A loop phenylalanine, with a tryptophan close by, marks the site on shufflon protein B that is addressed here by a 117-residue nanobody (VHH). All structures and binding effects come from computation, and none was measured.

Target sequence: MLTSKEAKNNANNHSLQACQSGTWRKVGSGELQIATAQATGWRFPGATATCPTGKRVTGGGGICTSRTGYIWLTRSFPSANNSWSAACDTTEDQNGSITVYAICQ

Starting nanobody: EVQLVESGGGLVQPGGSLRLSCVGSGRISSVDSYGWYRQAPGQEPEFLARIFRDGTTYYADSVKGRFTISRDLAKSTVYLQMDYLKPEDTAVYYCNARLGRTFEQAWGQGTQVTVSS

Predicted structure:
């Protein structure tokens, strides 16, 4: 399991609560999970990261890499309620790679 | 989904020609370009050519002037005409379709091309 830590706030639990039906309930605090997907291809690799069953995507991104470093992210978007897609491009005749991240809750 | 089936591979002598075919089926309306790649054992796939929906083509430098990508829209078929074949062209050749929305790619099963005396 890959996790990220927020150095400032991991020790401070700043949760928001709202009252519903006379009971205070925690708001927006479900466990986050990161799904990933990878692809390699000529110039414009693209991939879709899909959340586990029962989770929805809340954000995402991608990392583009190539031999020369002249490669950049060209699209990054929620492609379904439970997935994030991203793609790269390079102007050089080379392969590129992408890792796509979907933040799932 | 998009399914791709290659055909037309085989054994050919140096200097000869082959034409590969790739028939697409399924959700092909989602495809914005088709390409050809090849792979020799133990190596990464090598890009050869790509044709976009508007007819624009692109070729790797290693095959410019020898290979020609084309298509027949009525038959949902993409072709790779290979001329002046050399032993170093020996590989498994794959058809590739790119989805226009996500740039995800579908691959065929491949067809063997062997250039040998």
């Amino acid at each position: 399991m890959l996790t990220s830590k927020e150095a400032k706030n991991n020790a401070n639990n700043h949760s928001l609560q709202a009252c519903q039906s006379g009971t205070w309930r925690k708001v927006g605090s479900g466990e986050l999970q990161i799904a990933t997907a990878q692809a390699t291809g000529w110039r414009f690799p693209g991939a879709t990261a899909t959340c586990p069953t029962g989770k929805r995507v809340t954000g995402g991104g991608g990392i583009c890499t190539s031999r020369t470093g002249y490669i950049w992210l060209t699209r990054s978007f929620p492609s379904a309620n439970n997935s994030w897609s991203a793609a790269c491009d390079t102007t050089e005749d080379q392969n590129g790679s992408i890792t796509v991240y979907a933040i799932c809750q | 989904e998009v399914q791709l089936v290659e055909s037309g591979g085989g054994l050919v002598q140096p200097g000869g020609s082959l034409r590969l075919s790739c028939v697409g089926s399924g959700r092909i309306s989602s495809v914005d370009s088709y390409g050809w790649y090849r792979q020799a054992p133990g190596q990464e796939p090598e890009f050869l050519a790509r044709i976009f929906r508007d007819g624009t083509t692109y070729y790797a430098d290693s095959v410019k002037g020898r290979f020609t990508i084309s298509r027949d829209l009525a038959k949902s078929t993409v072709y790779l005409q290979m001329d002046y074949l050399k032993p170093e062209d020996t590989a498994v050749y794959y058809c590739n379709a790119r989805l226009g929305r996500t740039f995800e790619q579908a691959w065929g099963q491949g067809t063997q091309v062997t250039v040998s005396s």

Numbering is sequential along each chain and follows no antibody scheme. At the start, the target's F44 is surrounded by binder R50 and F52 from CDR2 and R98 and F103 from CDR3. Target W42 rests against binder Y37, F47 and Y58, while CDR3 residues 100 to 104 meet the neighbouring target strands. Each step makes edits to the binder in the incumbent, the best design so far, and is compared with it.

## Step 1: positions 100 and 104

With G100F and E104N, the nanobody is predicted to bind more weakly. In the incumbent, G100 forms a backbone hydrogen bond to target R75, and E104 lies against target A47 and T48, hydrogen bonding to the latter. The variant cannot be placed reliably, so its contacts are unknown. A bulky ring may hinder the backbone's approach, or the neutral amide may suit T48 less well. Neither edit is kept.

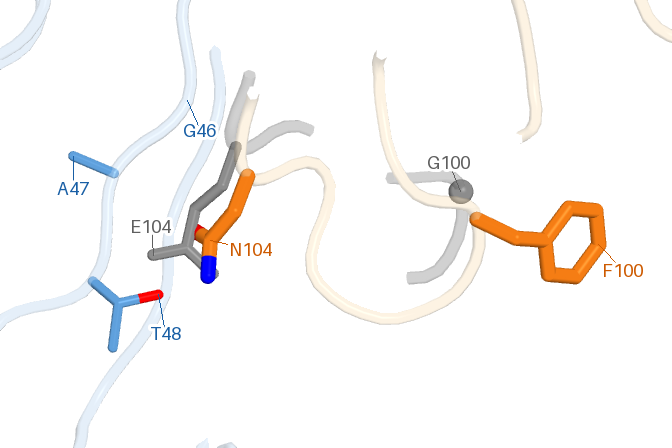
G100F and E104N overlaid on the incumbent's pose near target G46, A47 and T48, with old side chains gray, new ones orange and target residues blue. Dashes in these pictures mark polar contacts in a single prediction; the text goes by what most predictions agree on, which may be fewer bonds.

## Step 2: positions 50 and 102

R50L and T102H give weaker predicted binding and are dropped. Binder R50 lies against target F44, and binder T102 against target S85. No dependable arrangement emerges for the variant. Leucine lacks the flat group that arginine can offer an aromatic ring, and histidine needs more room than threonine, so either change could be responsible.

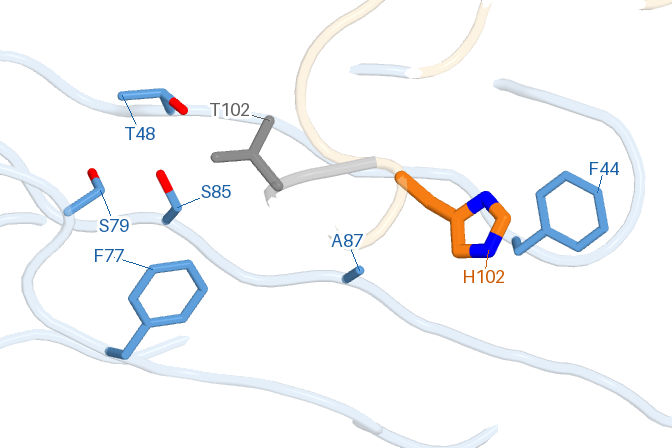
T102H overlaid on the incumbent's pose among target F77, S79, S85 and A87.

## Step 3: positions 100 and 103

The variant carrying G100A and F103S is predicted to bind more weakly, so the starting design remains the incumbent. Its F103 fills the space between target F44, R75 and A87. The variant's position is uncertain, but serine would probably leave much of that space empty. Alanine may also restrict the backbone where G100 bonds to target R75.

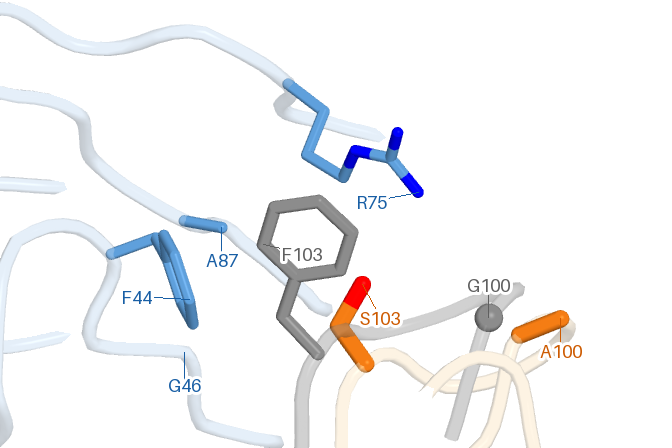
F103S and G100A overlaid on the incumbent's pose beside target F44, R75 and A87.

## Step 4: positions 50 and 103

R50W and F103Y yield a design predicted to bind far more tightly, and it becomes the incumbent. Where R50 met only target F44, W50 reaches W42 as well, its broad indole suiting both aromatic residues. Y103 retains the contacts with target F44, R75 and A87 and adds a hydrogen bond to R75.

Elsewhere, binder Y58 now touches and hydrogen bonds to target D93, and binder Q105 bonds to the backbone of target F44. The whole nanobody may be seated more closely, although the gain cannot be divided between the edits.

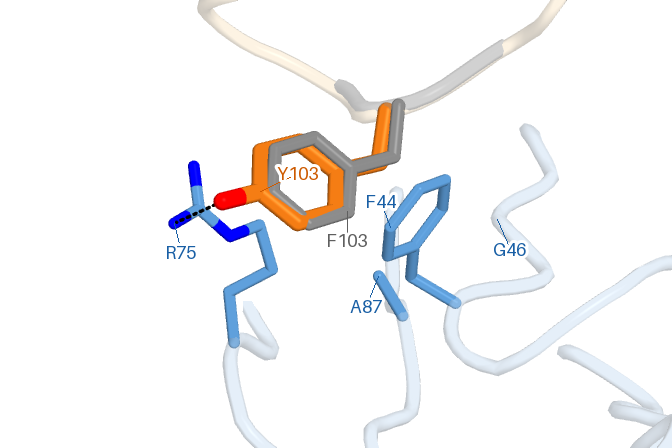
F103Y with target F44, G46, R75 and A87.

## Step 5: positions 50 and 101

W50R with R101F is predicted to bind much more weakly and is discarded. The restored R50 still touches target W42 and F44. F101 preserves the backbone bond to target R75 and the contacts with F77 and S79, but loses the hydrogen bond that R101 made to the S79 backbone, as a phenyl ring has no donor. The links from binder Y58 to target D93 and from binder Q105 to target F44 also disappear. Similar local packing evidently does not ensure the same interface.

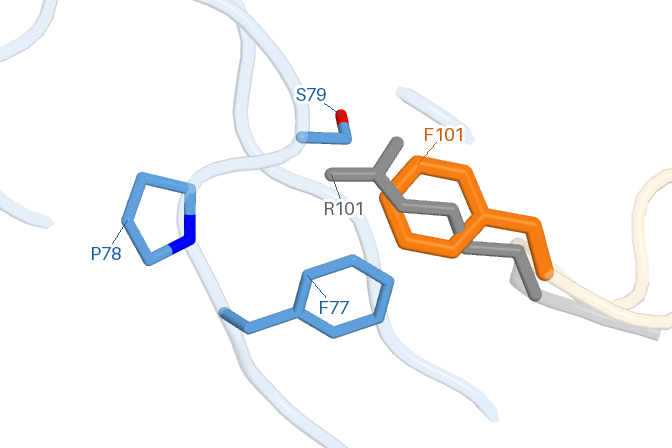
R101F with target F77, P78 and S79.

## Step 6: positions 102 and 104

After T102N and E104Q, predicted binding is far weaker, and both are rejected. Binder T102 sits against target S85 and binder E104 bonds to target T48, but the variant has no trustworthy placement for comparison. Glutamine preserves the length of glutamate while removing its charge, which could weaken the bond to T48. Asparagine may equally fit poorly in place of the compact, branched threonine.

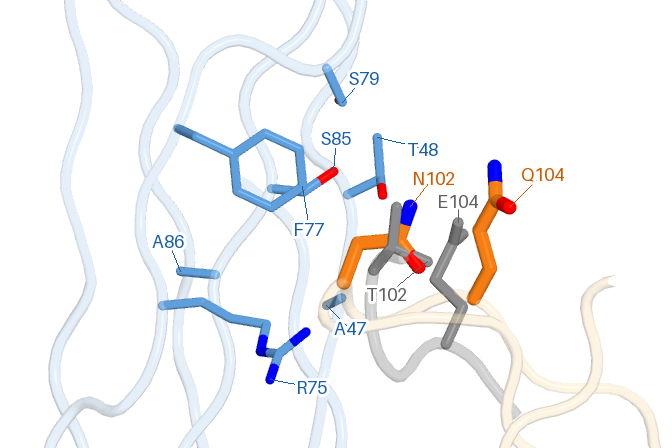
T102N and E104Q overlaid on the incumbent's pose near target A47, T48, F77 and S85.

## Step 7: positions 50 and 101

Combining W50I with R101H leads to much weaker predicted binding, and the incumbent stands. Its W50 spans target W42 and F44, while its R101 runs along target F77 to the S79 backbone. The new contacts are unresolved. Isoleucine offers less surface than an indole and histidine less reach than arginine, so both patches plausibly suffer.

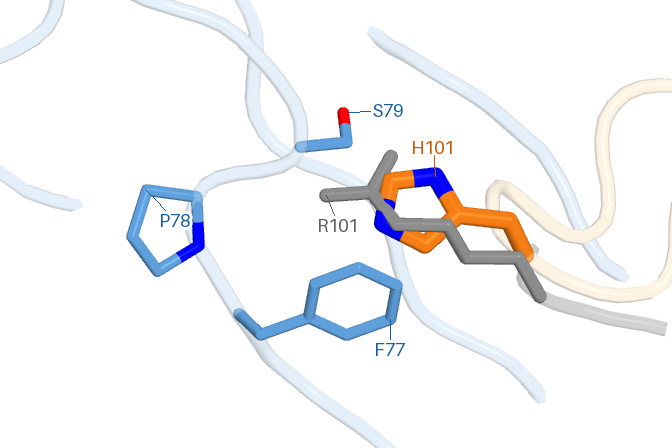
R101H with target F77, P78 and S79.

## Step 8: positions 58 and 103

Y58F and Y103Q produce a variant predicted to bind far more weakly, which is set aside. Binder Y58 touches target W42 and hydrogen bonds to target D93, a bond that phenylalanine's side chain cannot make. Glutamine at 103 could still hydrogen bond, but has no ring to fit between target F44, R75 and A87. These explanations rest on chemistry alone, since the modelled complex is unreliable.

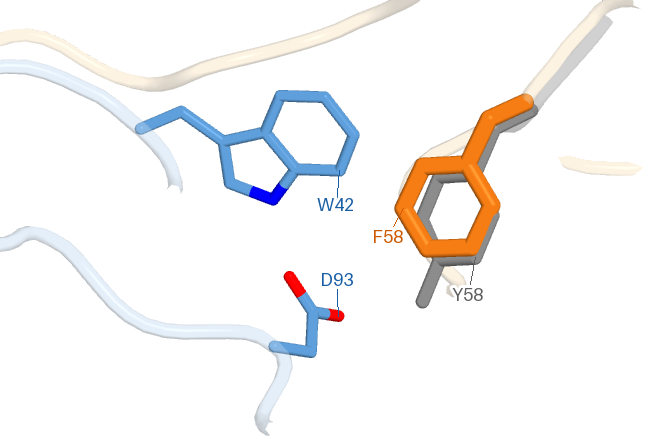
Y58F overlaid on the incumbent's pose beside target W42 and D93.

## Step 9: positions 102 and 104

With T102W and E104L in place, the design is predicted to bind much more weakly and is not retained. How it would sit on the target is unclear. Tryptophan may crowd the spot that binder T102 occupies beside target S85, and leucine cannot reproduce the side-chain hydrogen bond from binder E104 to target T48. Added hydrophobic bulk seems ill suited to these small polar partners.

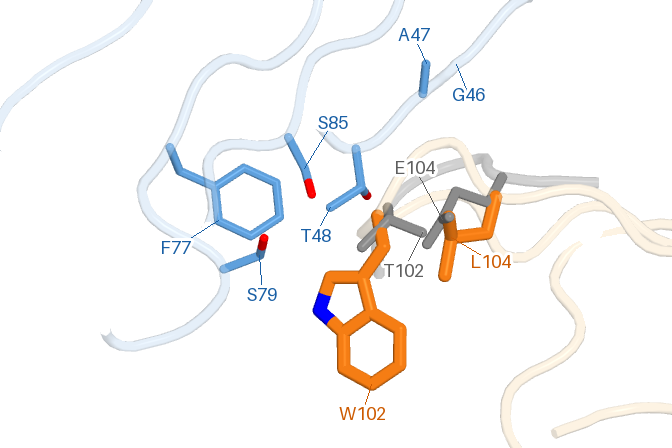
T102W and E104L overlaid on the incumbent's pose near target A47, T48, F77 and S85.

## Step 10: positions 58 and 101

Y58N and R101H are together predicted to weaken binding greatly, so neither carries forward. The variant settles into no convincing orientation. Asparagine is polar but probably too short to cover target W42 and reach D93 as binder Y58 does. Histidine may again miss the target S79 backbone, though here, as in step 7, its effect is mixed with that of another edit.

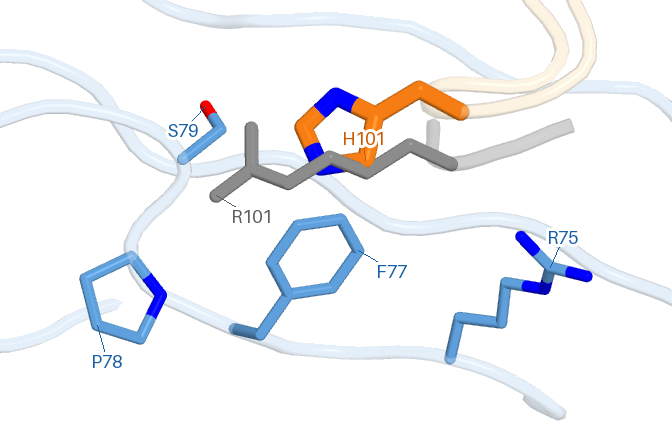
R101H with target R75, F77, P78 and S79.

## Step 11: positions 52 and 102

The F52I and T102N variant is predicted to bind far more weakly, leaving the incumbent unchanged. Binder F52 presents an aromatic ring to target F44, which isoleucine may replace poorly despite being hydrophobic. Asparagine again alters the contact between binder position 102 and target S85. With the variant's placement in doubt, neither loss can be confirmed.

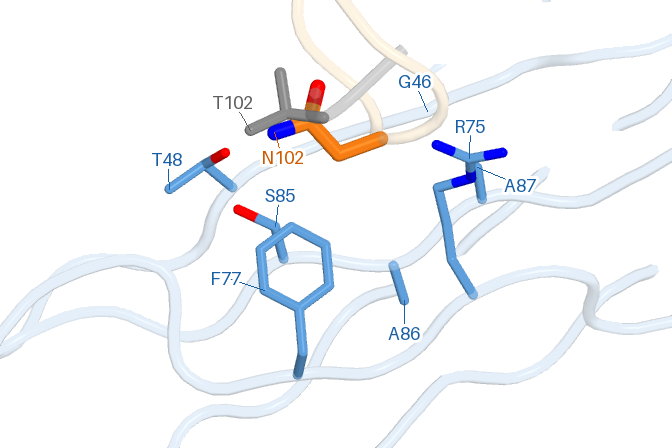
T102N overlaid on the incumbent's pose among target T48, F77, S85 and A87.

## Step 12: positions 103 and 105

Y103F and Q105N result in much weaker predicted binding and are abandoned. Although the new contacts cannot be established, both small edits affect hydrogen bonds gained in step 4. Phenylalanine lacks the hydroxyl available to target R75, and asparagine, one methylene shorter than glutamine, may fall short of the target F44 backbone. The starting design also has F103, so the ring itself can be accommodated.

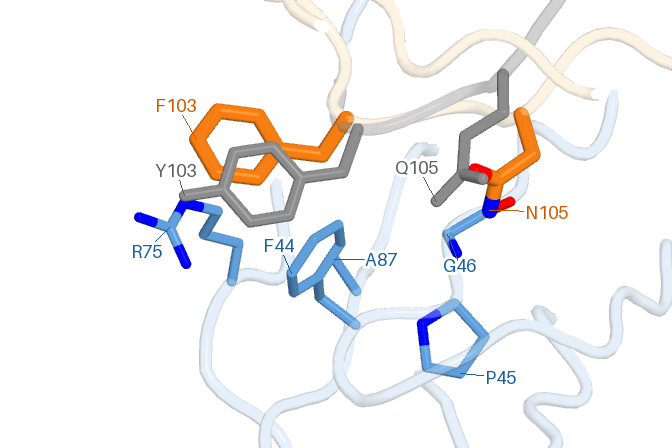
Y103F and Q105N with target F44, P45, G46, R75 and A87.

## Step 13: positions 52 and 98

A design with F52W and R98K is predicted to bind far more weakly, and the incumbent is retained. Binder W52 keeps the contact with target F44 and extends to W42, while K98 touches F44 just as R98 did. The contacts do not explain the decline. The indole might crowd the adjacent binder W50, or lysine might cover the target ring less well than arginine's flat guanidinium.

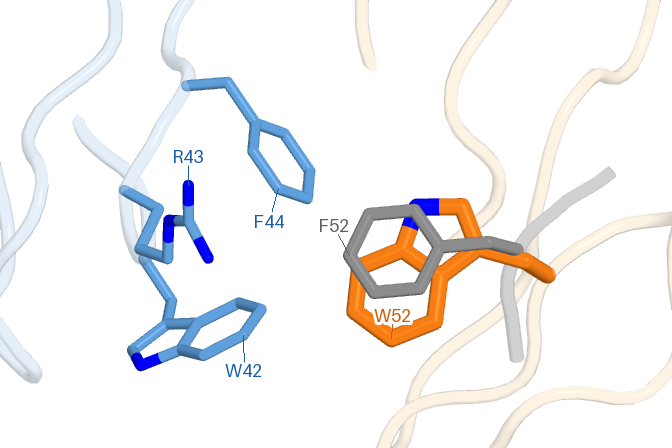
F52W with target W42, R43 and F44.

## Step 14: positions 101 and 103

For R101W with Y103V, predicted binding is much weaker, and the pair is dropped. The model offers no firm view of the new interface. Tryptophan could lie against target F77, but its rigid ring may not reach the S79 backbone as binder R101 does. Valine is probably too small to replace binder Y103 between target F44, R75 and A87.

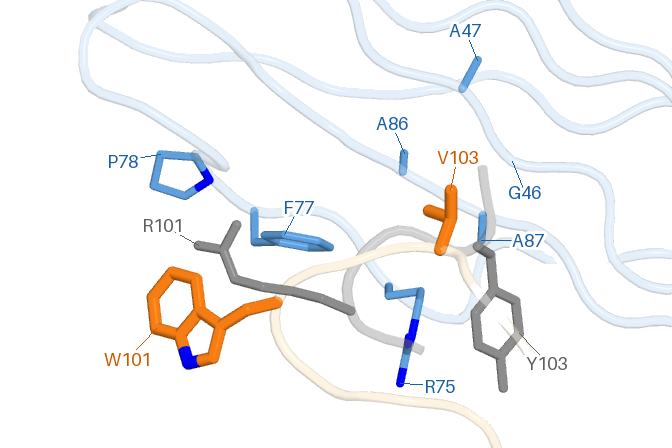
Y103V and R101W with target G46, R75, F77, P78 and A87.

## Step 15: positions 53 and 104

With R53K and E104D, the nanobody is predicted to bind more tightly, and both edits enter the incumbent. Binder position 53 has no persistent target contact as either arginine or lysine. D104 gives up some packing against target T48 but retains the A47 contact and the hydrogen bond to T48, adding a bond to the T48 backbone. The shorter acid seems to position its carboxylate better. It is the likelier source of the gain, though it is not tested alone.

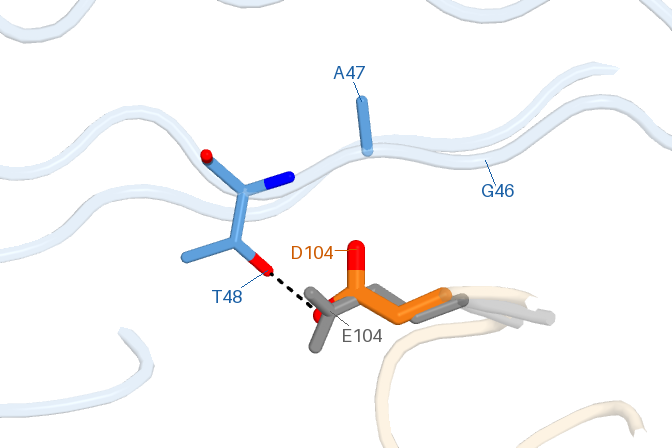
E104D with target G46, A47 and T48.

## Step 16: positions 102 and 104

T102S and D104A make a variant predicted to bind far more weakly, and it is rejected. Binder S102 only grazes target S85 and nearby residues, where threonine made firm contact. Binder A104 loses the hydrogen bonds to target T48 and the packing against A47, merely brushing G46. The unedited binder R101 also loses its contact and hydrogen bond with target S79, suggesting that trimming these side chains loosens the surrounding stretch of CDR3.

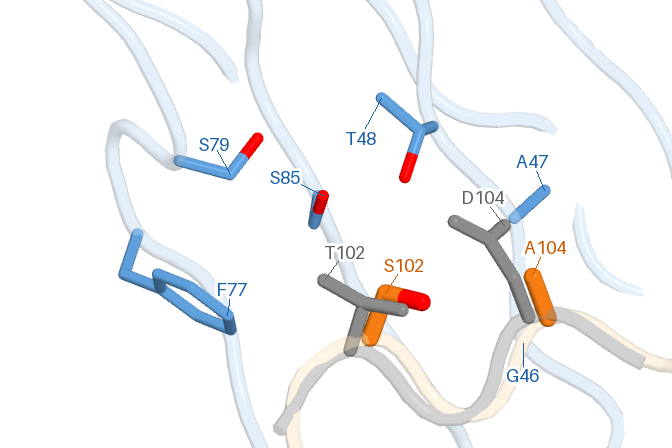
T102S and D104A with target G46, A47, T48, F77 and S85.

## Step 17: positions 101 and 103

The combination of R101Y and Y103L is predicted to bind much more weakly and is not kept. Like phenylalanine earlier, binder Y101 maintains the backbone bond to target R75 and lies against F77 and S79, yet misses the hydrogen bond to the S79 backbone. Binder L103 touches target R75 and A87 but no longer F44. Either loss could contribute.

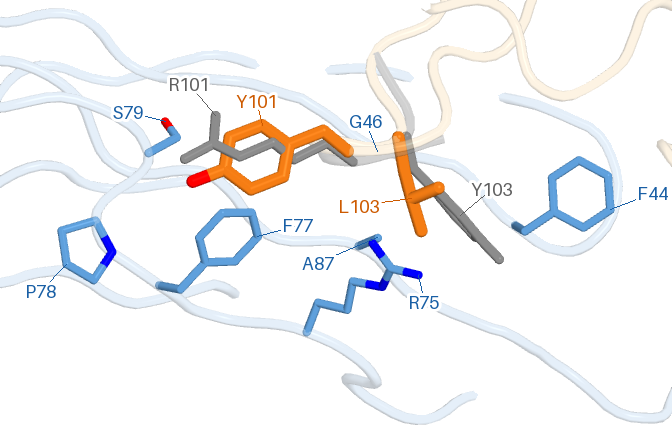
Y103L and R101Y with target F44, R75, F77, S79 and A87.

## The resulting design

The best design is that of step 15, which carries R50W, R53K, F103Y and E104D. It is predicted to bind far more tightly than the starting nanobody, and its interface is modelled with confidence.

Final nanobody: EVQLVESGGGLVQPGGSLRLSCVGSGRISSVDSYGWYRQAPGQEPEFLAWIFKDGTTYYADSVKGRFTISRDLAKSTVYLQMDYLKPEDTAVYYCNARLGRTYDQAWGQGTQVTVSS

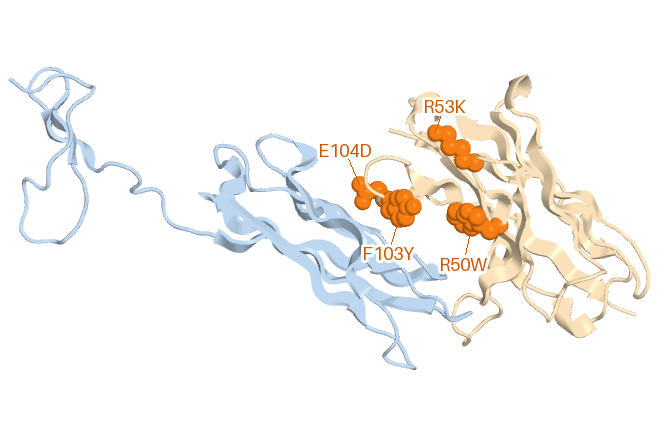
The whole final complex, with the target pale blue, the binder pale orange and side chains that differ from the start shown as orange spheres.

## What the predictions favor

The predictions favor an aromatic enclosure for target W42 and F44. Binder W50 and F52 touch both, Y37, F47 and Y58 flank W42, and R98 and Y103 flank F44. Hydrogen bonds supplement this packing, from binder Y37 and Q105 to the target backbone at W42 and F44, and from binder Y58 to target D93. Tyrosine is favored at 103, although its hydrogen bond to target R75 is absent from the final model, so filling the space may matter more.

Along CDR3, the favored pattern is glycine at 100 and arginine at 101, both with backbone bonds to target R75 and the arginine also reaching the S79 backbone. A compact threonine at 102 fits target S85, and a short acid at 104 suits T48.

Changes to avoid include non-aromatic residues at binder 50, 52 and 103, rings at 101, loss of the tyrosine at 58, and neutral residues at 104. Extra bulk at 52, 100 or 102 also accompanies weaker predicted binding. Because all edits come in pairs, these preferences for individual positions remain inferences.